The target is the LytTR family transcriptional regulator DNA-binding domain-containing protein from Priestia.

Target sequence: MKIKKCEENLIIQKRNEIYFLVFLDILYIERFGNLTIIHTEEDEISIRFSLHRLIDFLPSYFIRSHKSYIVNIKKVKQMKVLAGDSTTYEAFFKYEKSALITKDKVSLLVR

Starting minibinder sequence: NEEDREAREAVERLANKYIRHVEKRGIAKKDREKAIGRLQELIAALPSLDAKEAVREFFKALDFVQDVLEGSPIEAGAENQ

Predicted complex (target, then binder):
């Protein structure tokens, strides 16, 4: 499997298929177990590729917001402090989806 | 109090999201049940937890679930949804 990028797309080359994911259709990306799940406007794509490596193929408006998340700041609808832990925020997207943001990363989202 | 209620609601929402993620995974049934069971135990405990406890217990449960998933190979055919 290879990951590539062009001006508007993340390109995922698998053995028998190639995905062209428009960056602006990606809401957020999360690590769960041994998979990385890319949440788009239409569907979810699972790949075996670390968030650490994946961030280098994404535009600067994708922020590694948490050890388990990369968020597209252009798609965040709302952020709220997680009650009970002032060092963590929850970012909300369309479709009742959410991701986590550590406090030290919040300034990168609202610069 | 209101902070406790908000934390319990947020933790429950997040735990249910991870339960749905585990349910979609093509891992062995025993590992899937172990991960889901831990998250369900957390949800059941929420009424007895204050805000700080609820969030702390959520991250402990998530670490447990993450460990289960990393030790469980994905079954053939589920790898590339």

Every structure and binding effect described here is predicted by computer, not measured.

## Mutant 1

Q: Is the binder with A to V at position 7 and V to E at position 22 predicted to bind worse than the starting design?

A: Yes, far worse, so the start remains the current lead. In its first helix, A7 rests against target A83 and V22 against target F32. The mutant cannot be placed reliably. Crowding at 7 or a charge beside the aromatic ring could be responsible.

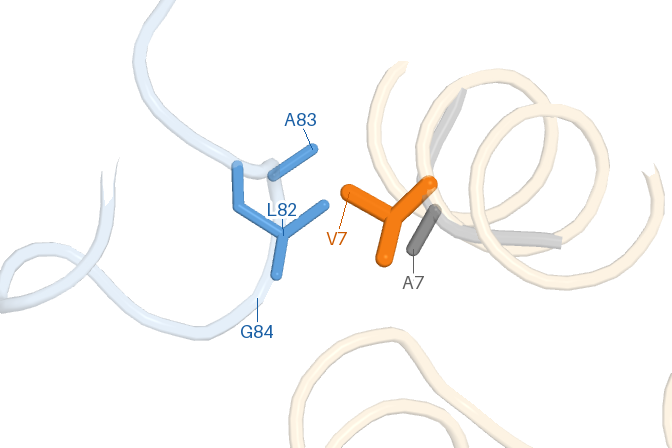
A to V at position 7, overlaid on the earlier pose, with the old side chain gray, the new one orange and target L82, A83 and G84 blue. In every panel, a dashed line is a polar contact in that particular model; some don't hold up in repeat predictions, and the text doesn't count them.

## Mutant 2

Q: Would you expect L to G at position 14 and K to L at position 24 to destabilise the complex?

A: Yes, it is likely much less stable, and no dependable pose emerges. Binder L14 grazes target L82, E90 and S98, while K24 forms a salt bridge with target E44. Glycine may loosen the helix, and leucine cannot pair with a charge.

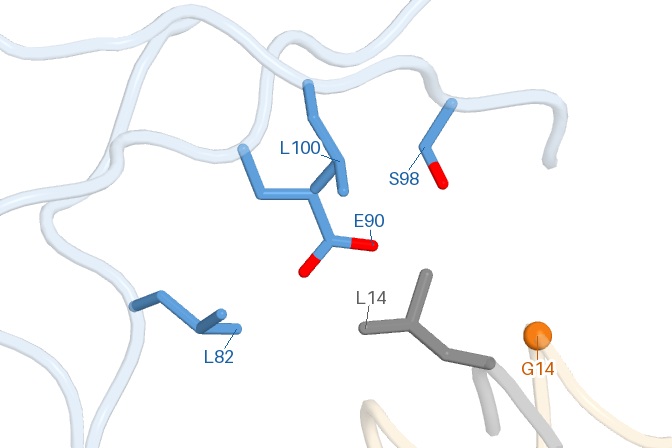
L to G at position 14, near target L82, E90, S98 and L100.

## Mutant 3

Q: Are E to S at position 3 and L to P at position 14 likely to make the binder stickier?

A: No, likely far less sticky, with no trustworthy placement. Both original residues touch the target only lightly, E3 at target A83 and G84. Proline disrupting the first helix is a plausible cause.

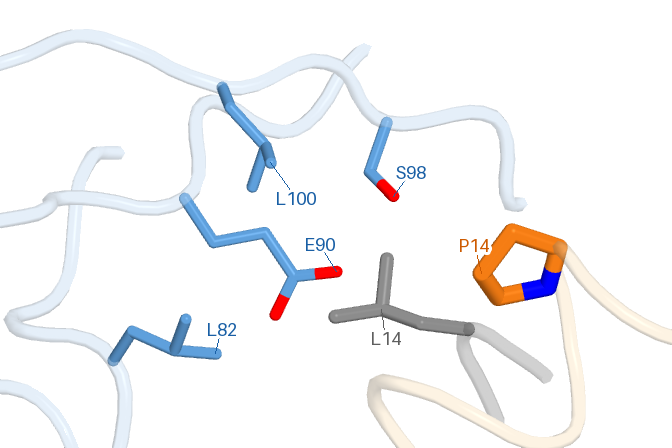
L to P at position 14, near target L82, E90, S98 and L100.

## Mutant 4

Q: Does V to K at position 55 sacrifice predicted binding strength?

A: Yes, it does. V55, in the binder's third helix, nestles against target L82, G84 and D85. Lysine trades that packing for contact and a hydrogen bond with target S86, suggesting that this loop prefers a compact, nonpolar partner.

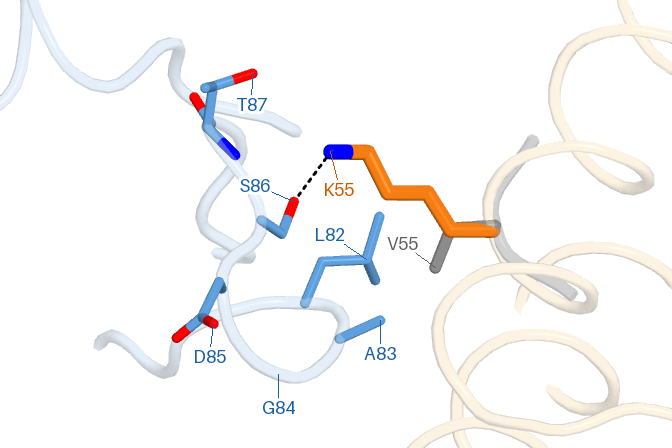
V to K at position 55, beside target residues L82 to T87.

## Mutant 5

Q: Is the mutant with E to Q at position 3 predicted to bind worse than the current lead?

A: No, they are comparable, and the lead stays. Glutamine settles against target A83, which glutamate only brushes, but binder D63 loses its salt bridge with target K67. The two changes may offset each other.

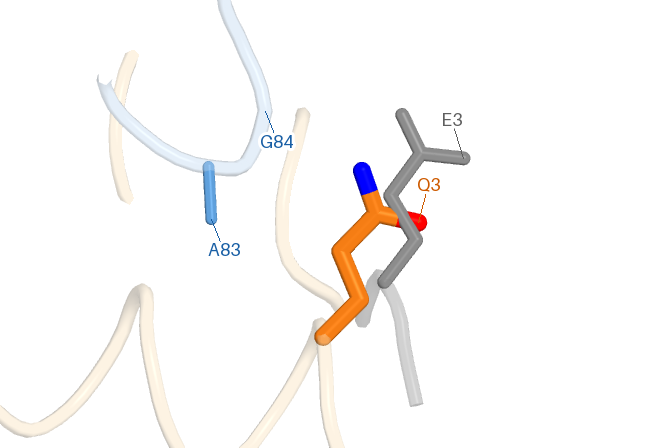
E to Q at position 3, beside target A83 and G84.

## Mutant 6

Q: Would you expect K to Q at position 17 and L to K at position 62 to destabilise the complex?

A: No, it is likely stabilised, and this becomes the current lead. Position 17 exchanges a salt bridge with target E30 and a hydrogen bond to target Y69 for a hydrogen bond to the target's S98 backbone. Where L62 skims target F32, K62 hydrogen-bonds to target S68. Binder R25 also shifts toward target I37 and E44. Neither substitution can take sole credit.

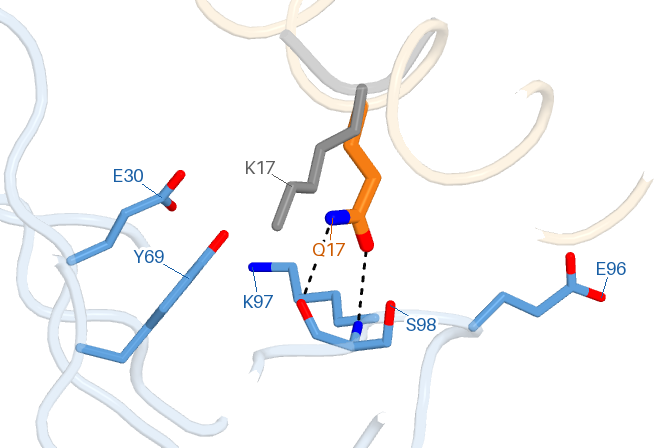
K to Q at position 17, with target E30, Y69 and S98.

## Mutant 7

Q: Is Q to I at position 17 likely to make the binder stickier?

A: No, likely much less sticky. Isoleucine's side chain cannot hydrogen-bond to the target's S98 backbone and hardly reaches target E30. Binder R25 also loses its salt bridge with target E44. Position 17 appears to need a polar tip.

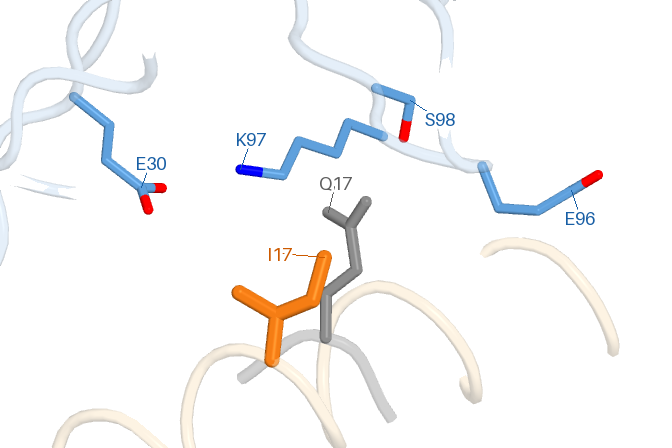
Q to I at position 17, with target E30 and E96 to S98.

## Mutant 8

Q: Do Q to Y at position 66 and E to K at position 79 sacrifice predicted binding strength?

A: Yes, a great deal. Binder Q66 hydrogen-bonds to the backbone of target R31 and G33, whereas tyrosine merely leans on G33. Position 79 goes from faint contact to nothing steady. The lost hydrogen bonds are the likelier cause, though the charge reversal may contribute.

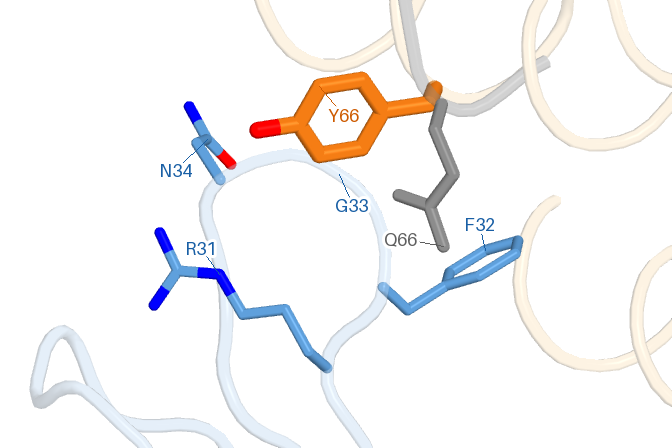
Q to Y at position 66, beside target R31 to N34.

## Mutant 9

Q: Is the mutant with only A to V at position 7 predicted to bind worse than the current lead?

A: Yes, far worse, with no reliable pose. Binder A7 sits against target A83, apparently with no room for a branched side chain. This substitution could also be enough to explain mutant 1.

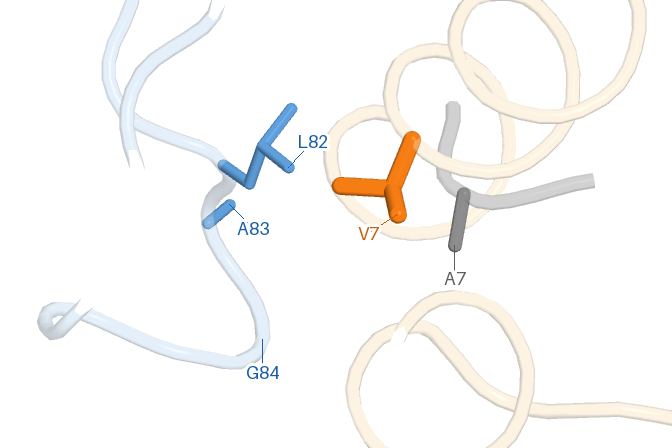
A to V at position 7, beside target L82, A83 and G84.

## Mutant 10

Q: Would you expect Q to S at position 17 and E to A at position 75 to destabilise the complex?

A: Yes, it is likely destabilised. Serine is polar but seems too short to keep the hydrogen bond to target S98. Position 75, in a binder loop, has no lasting target contact before or after.

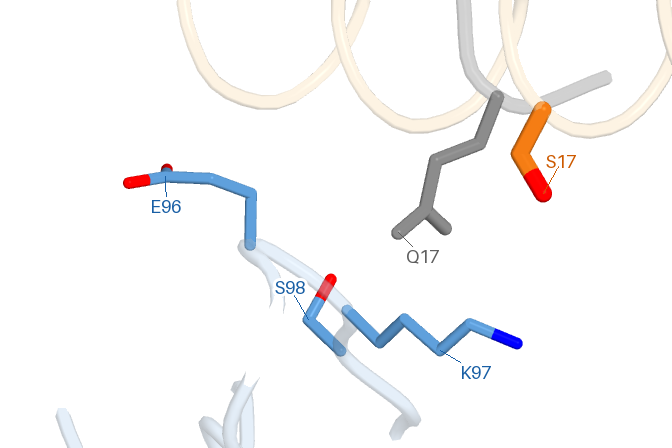
Q to S at position 17, with target E96, K97 and S98.

## Mutant 11

Q: Is K to S at position 52 likely to make the binder stickier?

A: No, likely less sticky. The long lysine lies against target G84, which serine scarcely reaches, so length may matter here. Binder R25 also leaves target I37, and binder E70 loses a backbone hydrogen bond to target N34.

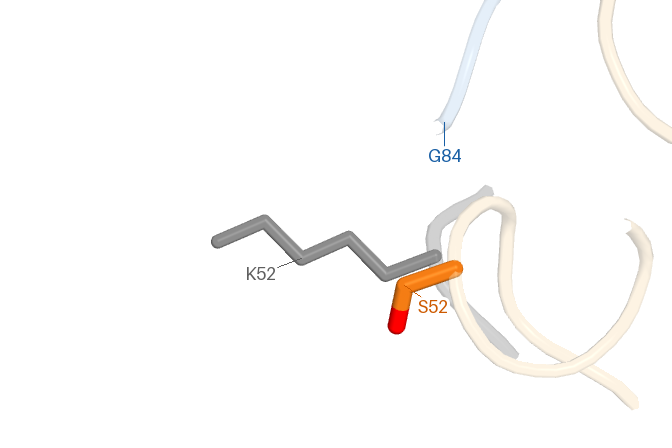
K to S at position 52, beside target G84.

## Mutant 12

Q: Does H to T at position 21 sacrifice binding strength?

A: No, predicted strength improves, making this the current lead. Threonine keeps the packing against target F32 but drops the hydrogen bond to target E30. The gain may arise elsewhere: binder E70 forms a salt bridge with target R31, and binder K62 switches from target S68 to Y69.

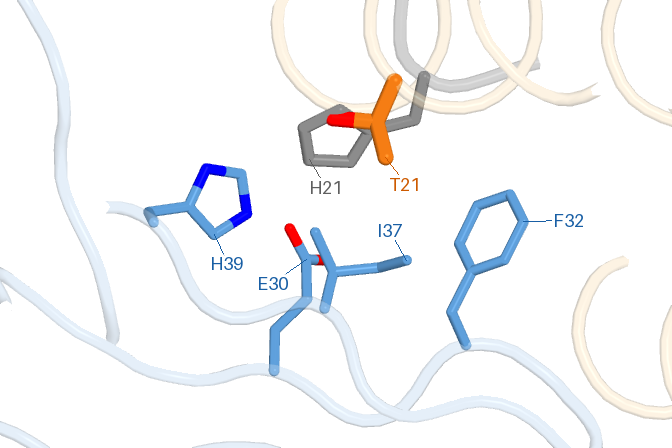
H to T at position 21, with target E30, F32, I37 and H39.

## Mutant 13

Q: Is the mutant with Q to Y at position 17 and N to W at position 80 predicted to bind worse than the current lead?

A: No, they are comparable, so neither substitution is kept. Glutamine's hydrogen bonds to target Y28 and S98 give way to tyrosine's with target E30 and H39, perhaps an even trade between long side chains with polar tips. Binder N80 makes only glancing contact, and tryptophan finds no steady partner.

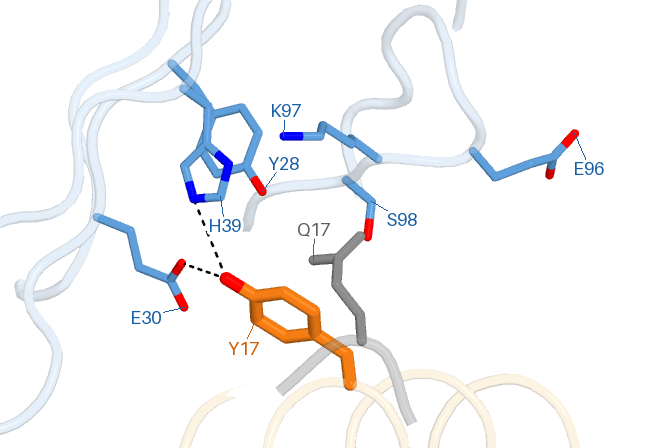
Q to Y at position 17, with target Y28, E30, H39 and S98.

## Mutant 14

Q: Would you expect L to H at position 14 and I to Y at position 74 to destabilise the complex?

A: Yes, it is likely destabilised. Histidine keeps leucine's contacts with target E90 and L100 and adds hydrogen bonds to target E90 and S98. Tyrosine keeps isoleucine's contact with target L35 but loses R48. That loss, or the cost of burying a polar ring, may outweigh the new bonds.

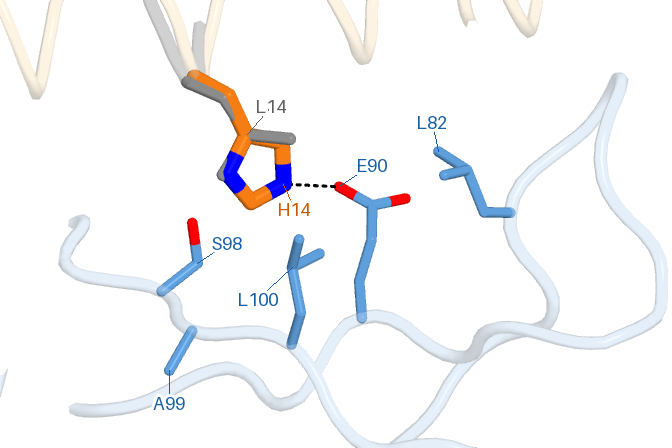
L to H at position 14, with target E90, S98 and L100.

## Mutant 15

Q: Is I to W at position 27 likely to make the binder stickier?

A: Yes, likely stickier, and it becomes the current lead. Isoleucine in this binder loop has no stable hold on the target. Tryptophan's larger ring covers target F32 and L35 and hydrogen-bonds to target N34, which seems to suit a nonpolar patch with a polar edge.

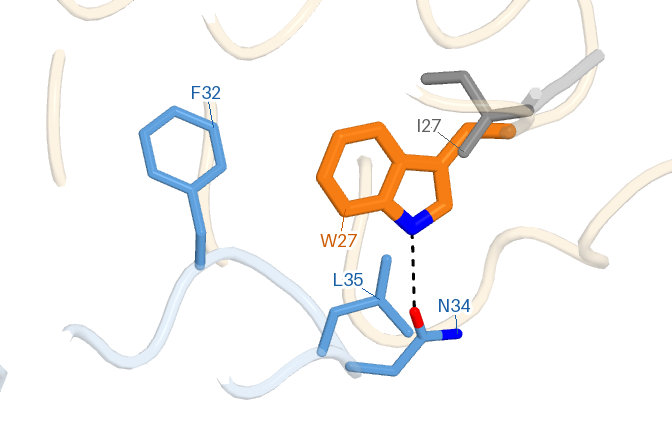
I to W at position 27, with target F32, N34 and L35.

## Mutant 16

Q: Do R to M at position 13 and Q to F at position 66 sacrifice predicted binding strength?

A: Yes, heavily, and the pose becomes uncertain. Binder R13 forms a salt bridge with target E90 and lies on target F92, while Q66 hydrogen-bonds to the target's G33 backbone. The nonpolar replacements cannot reproduce those polar links, so both may contribute.

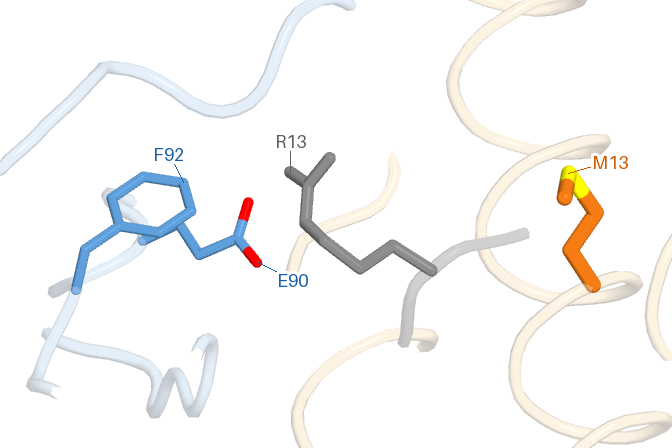
R to M at position 13, overlaid on the earlier pose, with target E90 and F92.

## Mutant 17

Q: Is the mutant with T to H at position 21 and E to D at position 79 predicted to bind worse than the current lead?

A: No, it is better and takes over as lead. Where threonine touches only target F32, histidine also packs against target E30 and I37 and regains its hydrogen bond to E30. Aspartate loses glutamate's salt bridge with target R48. Since mutant 12 favors threonine, the preference at 21 may depend on surroundings such as binder W27, or D79 may help in a way the contacts do not show.

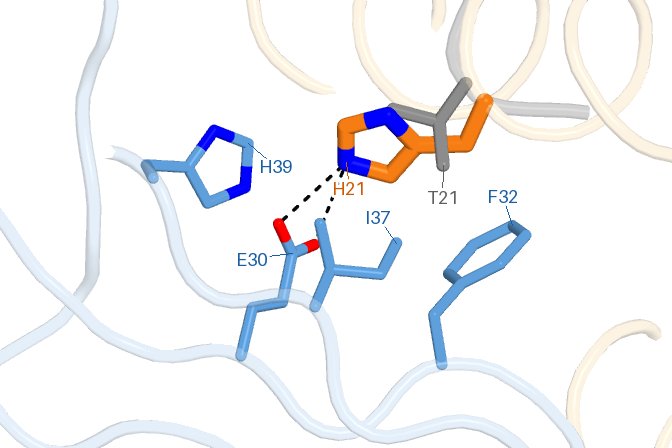
T to H at position 21, with target E30, F32, I37 and H39.

## Mutant 18

Q: Would you expect A to T at position 10 and R to M at position 13 to destabilise the complex?

A: Yes, it is likely destabilised. Threonine meets target L82 more fully than alanine, and binder E6 gains a salt bridge with target K80. But methionine gives up arginine's salt bridge with target E90 and its packing against F92, probably the larger effect. Binder Q17 also loses its bond to target S98.

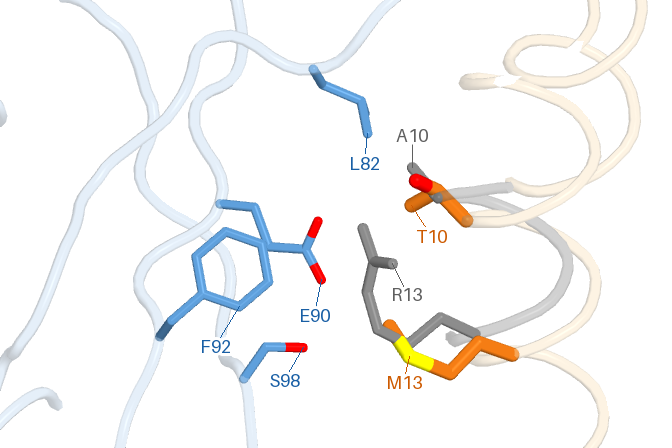
R to M at position 13 and A to T at position 10, with target L82, E90, F92 and S98.

## What the predictions favor

The best design is mutant 17, predicted to bind far better than the start. It carries K to Q at position 17, I to W at position 27, L to K at position 62 and E to D at position 79, with position 21 back to H.

Final sequence: NEEDREAREAVERLANQYIRHVEKRGWAKKDREKAIGRLQELIAALPSLDAKEAVREFFKAKDFVQDVLEGSPIEAGADNQ

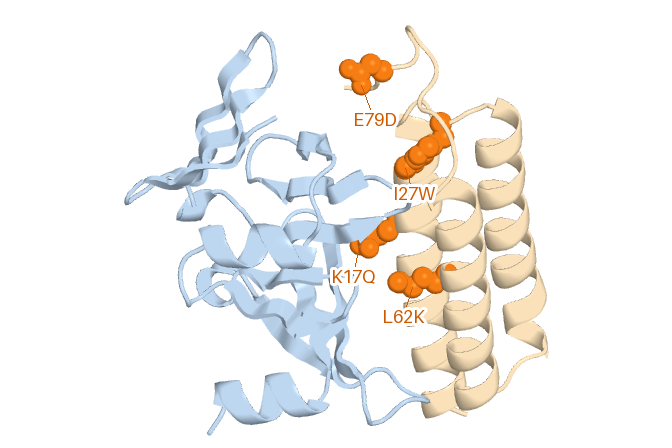
The final complex, with the target pale blue, the binder pale orange and side chains that differ from the start as orange spheres.

The predictions favor a binder that surrounds target F32 with aromatic and nonpolar side chains, here Y18, H21, V22, W27, V65 and L69. Tryptophan at 27 helps on its own, while either H or T can serve at 21. Against the target's L82 to D85 loop, they favor a small residue at binder position 7, a compact nonpolar one at 55, and lysine over serine at 52.

Around this packing, they favor polar side chains long enough to reach their partners: binder R13 to target E90, Q17 to the target's S98 backbone, K24 and R25 to target E44, K62 to target S68, and Q66 to the target's G33 backbone. Of these, only position 17 is tested alone.

The clearest things to avoid are valine at 7, isoleucine at 17 and lysine at 55. Paired substitutions also argue against helix-breaking residues at 14, a short side chain at 17, methionine at 13 and aromatic rings at 66.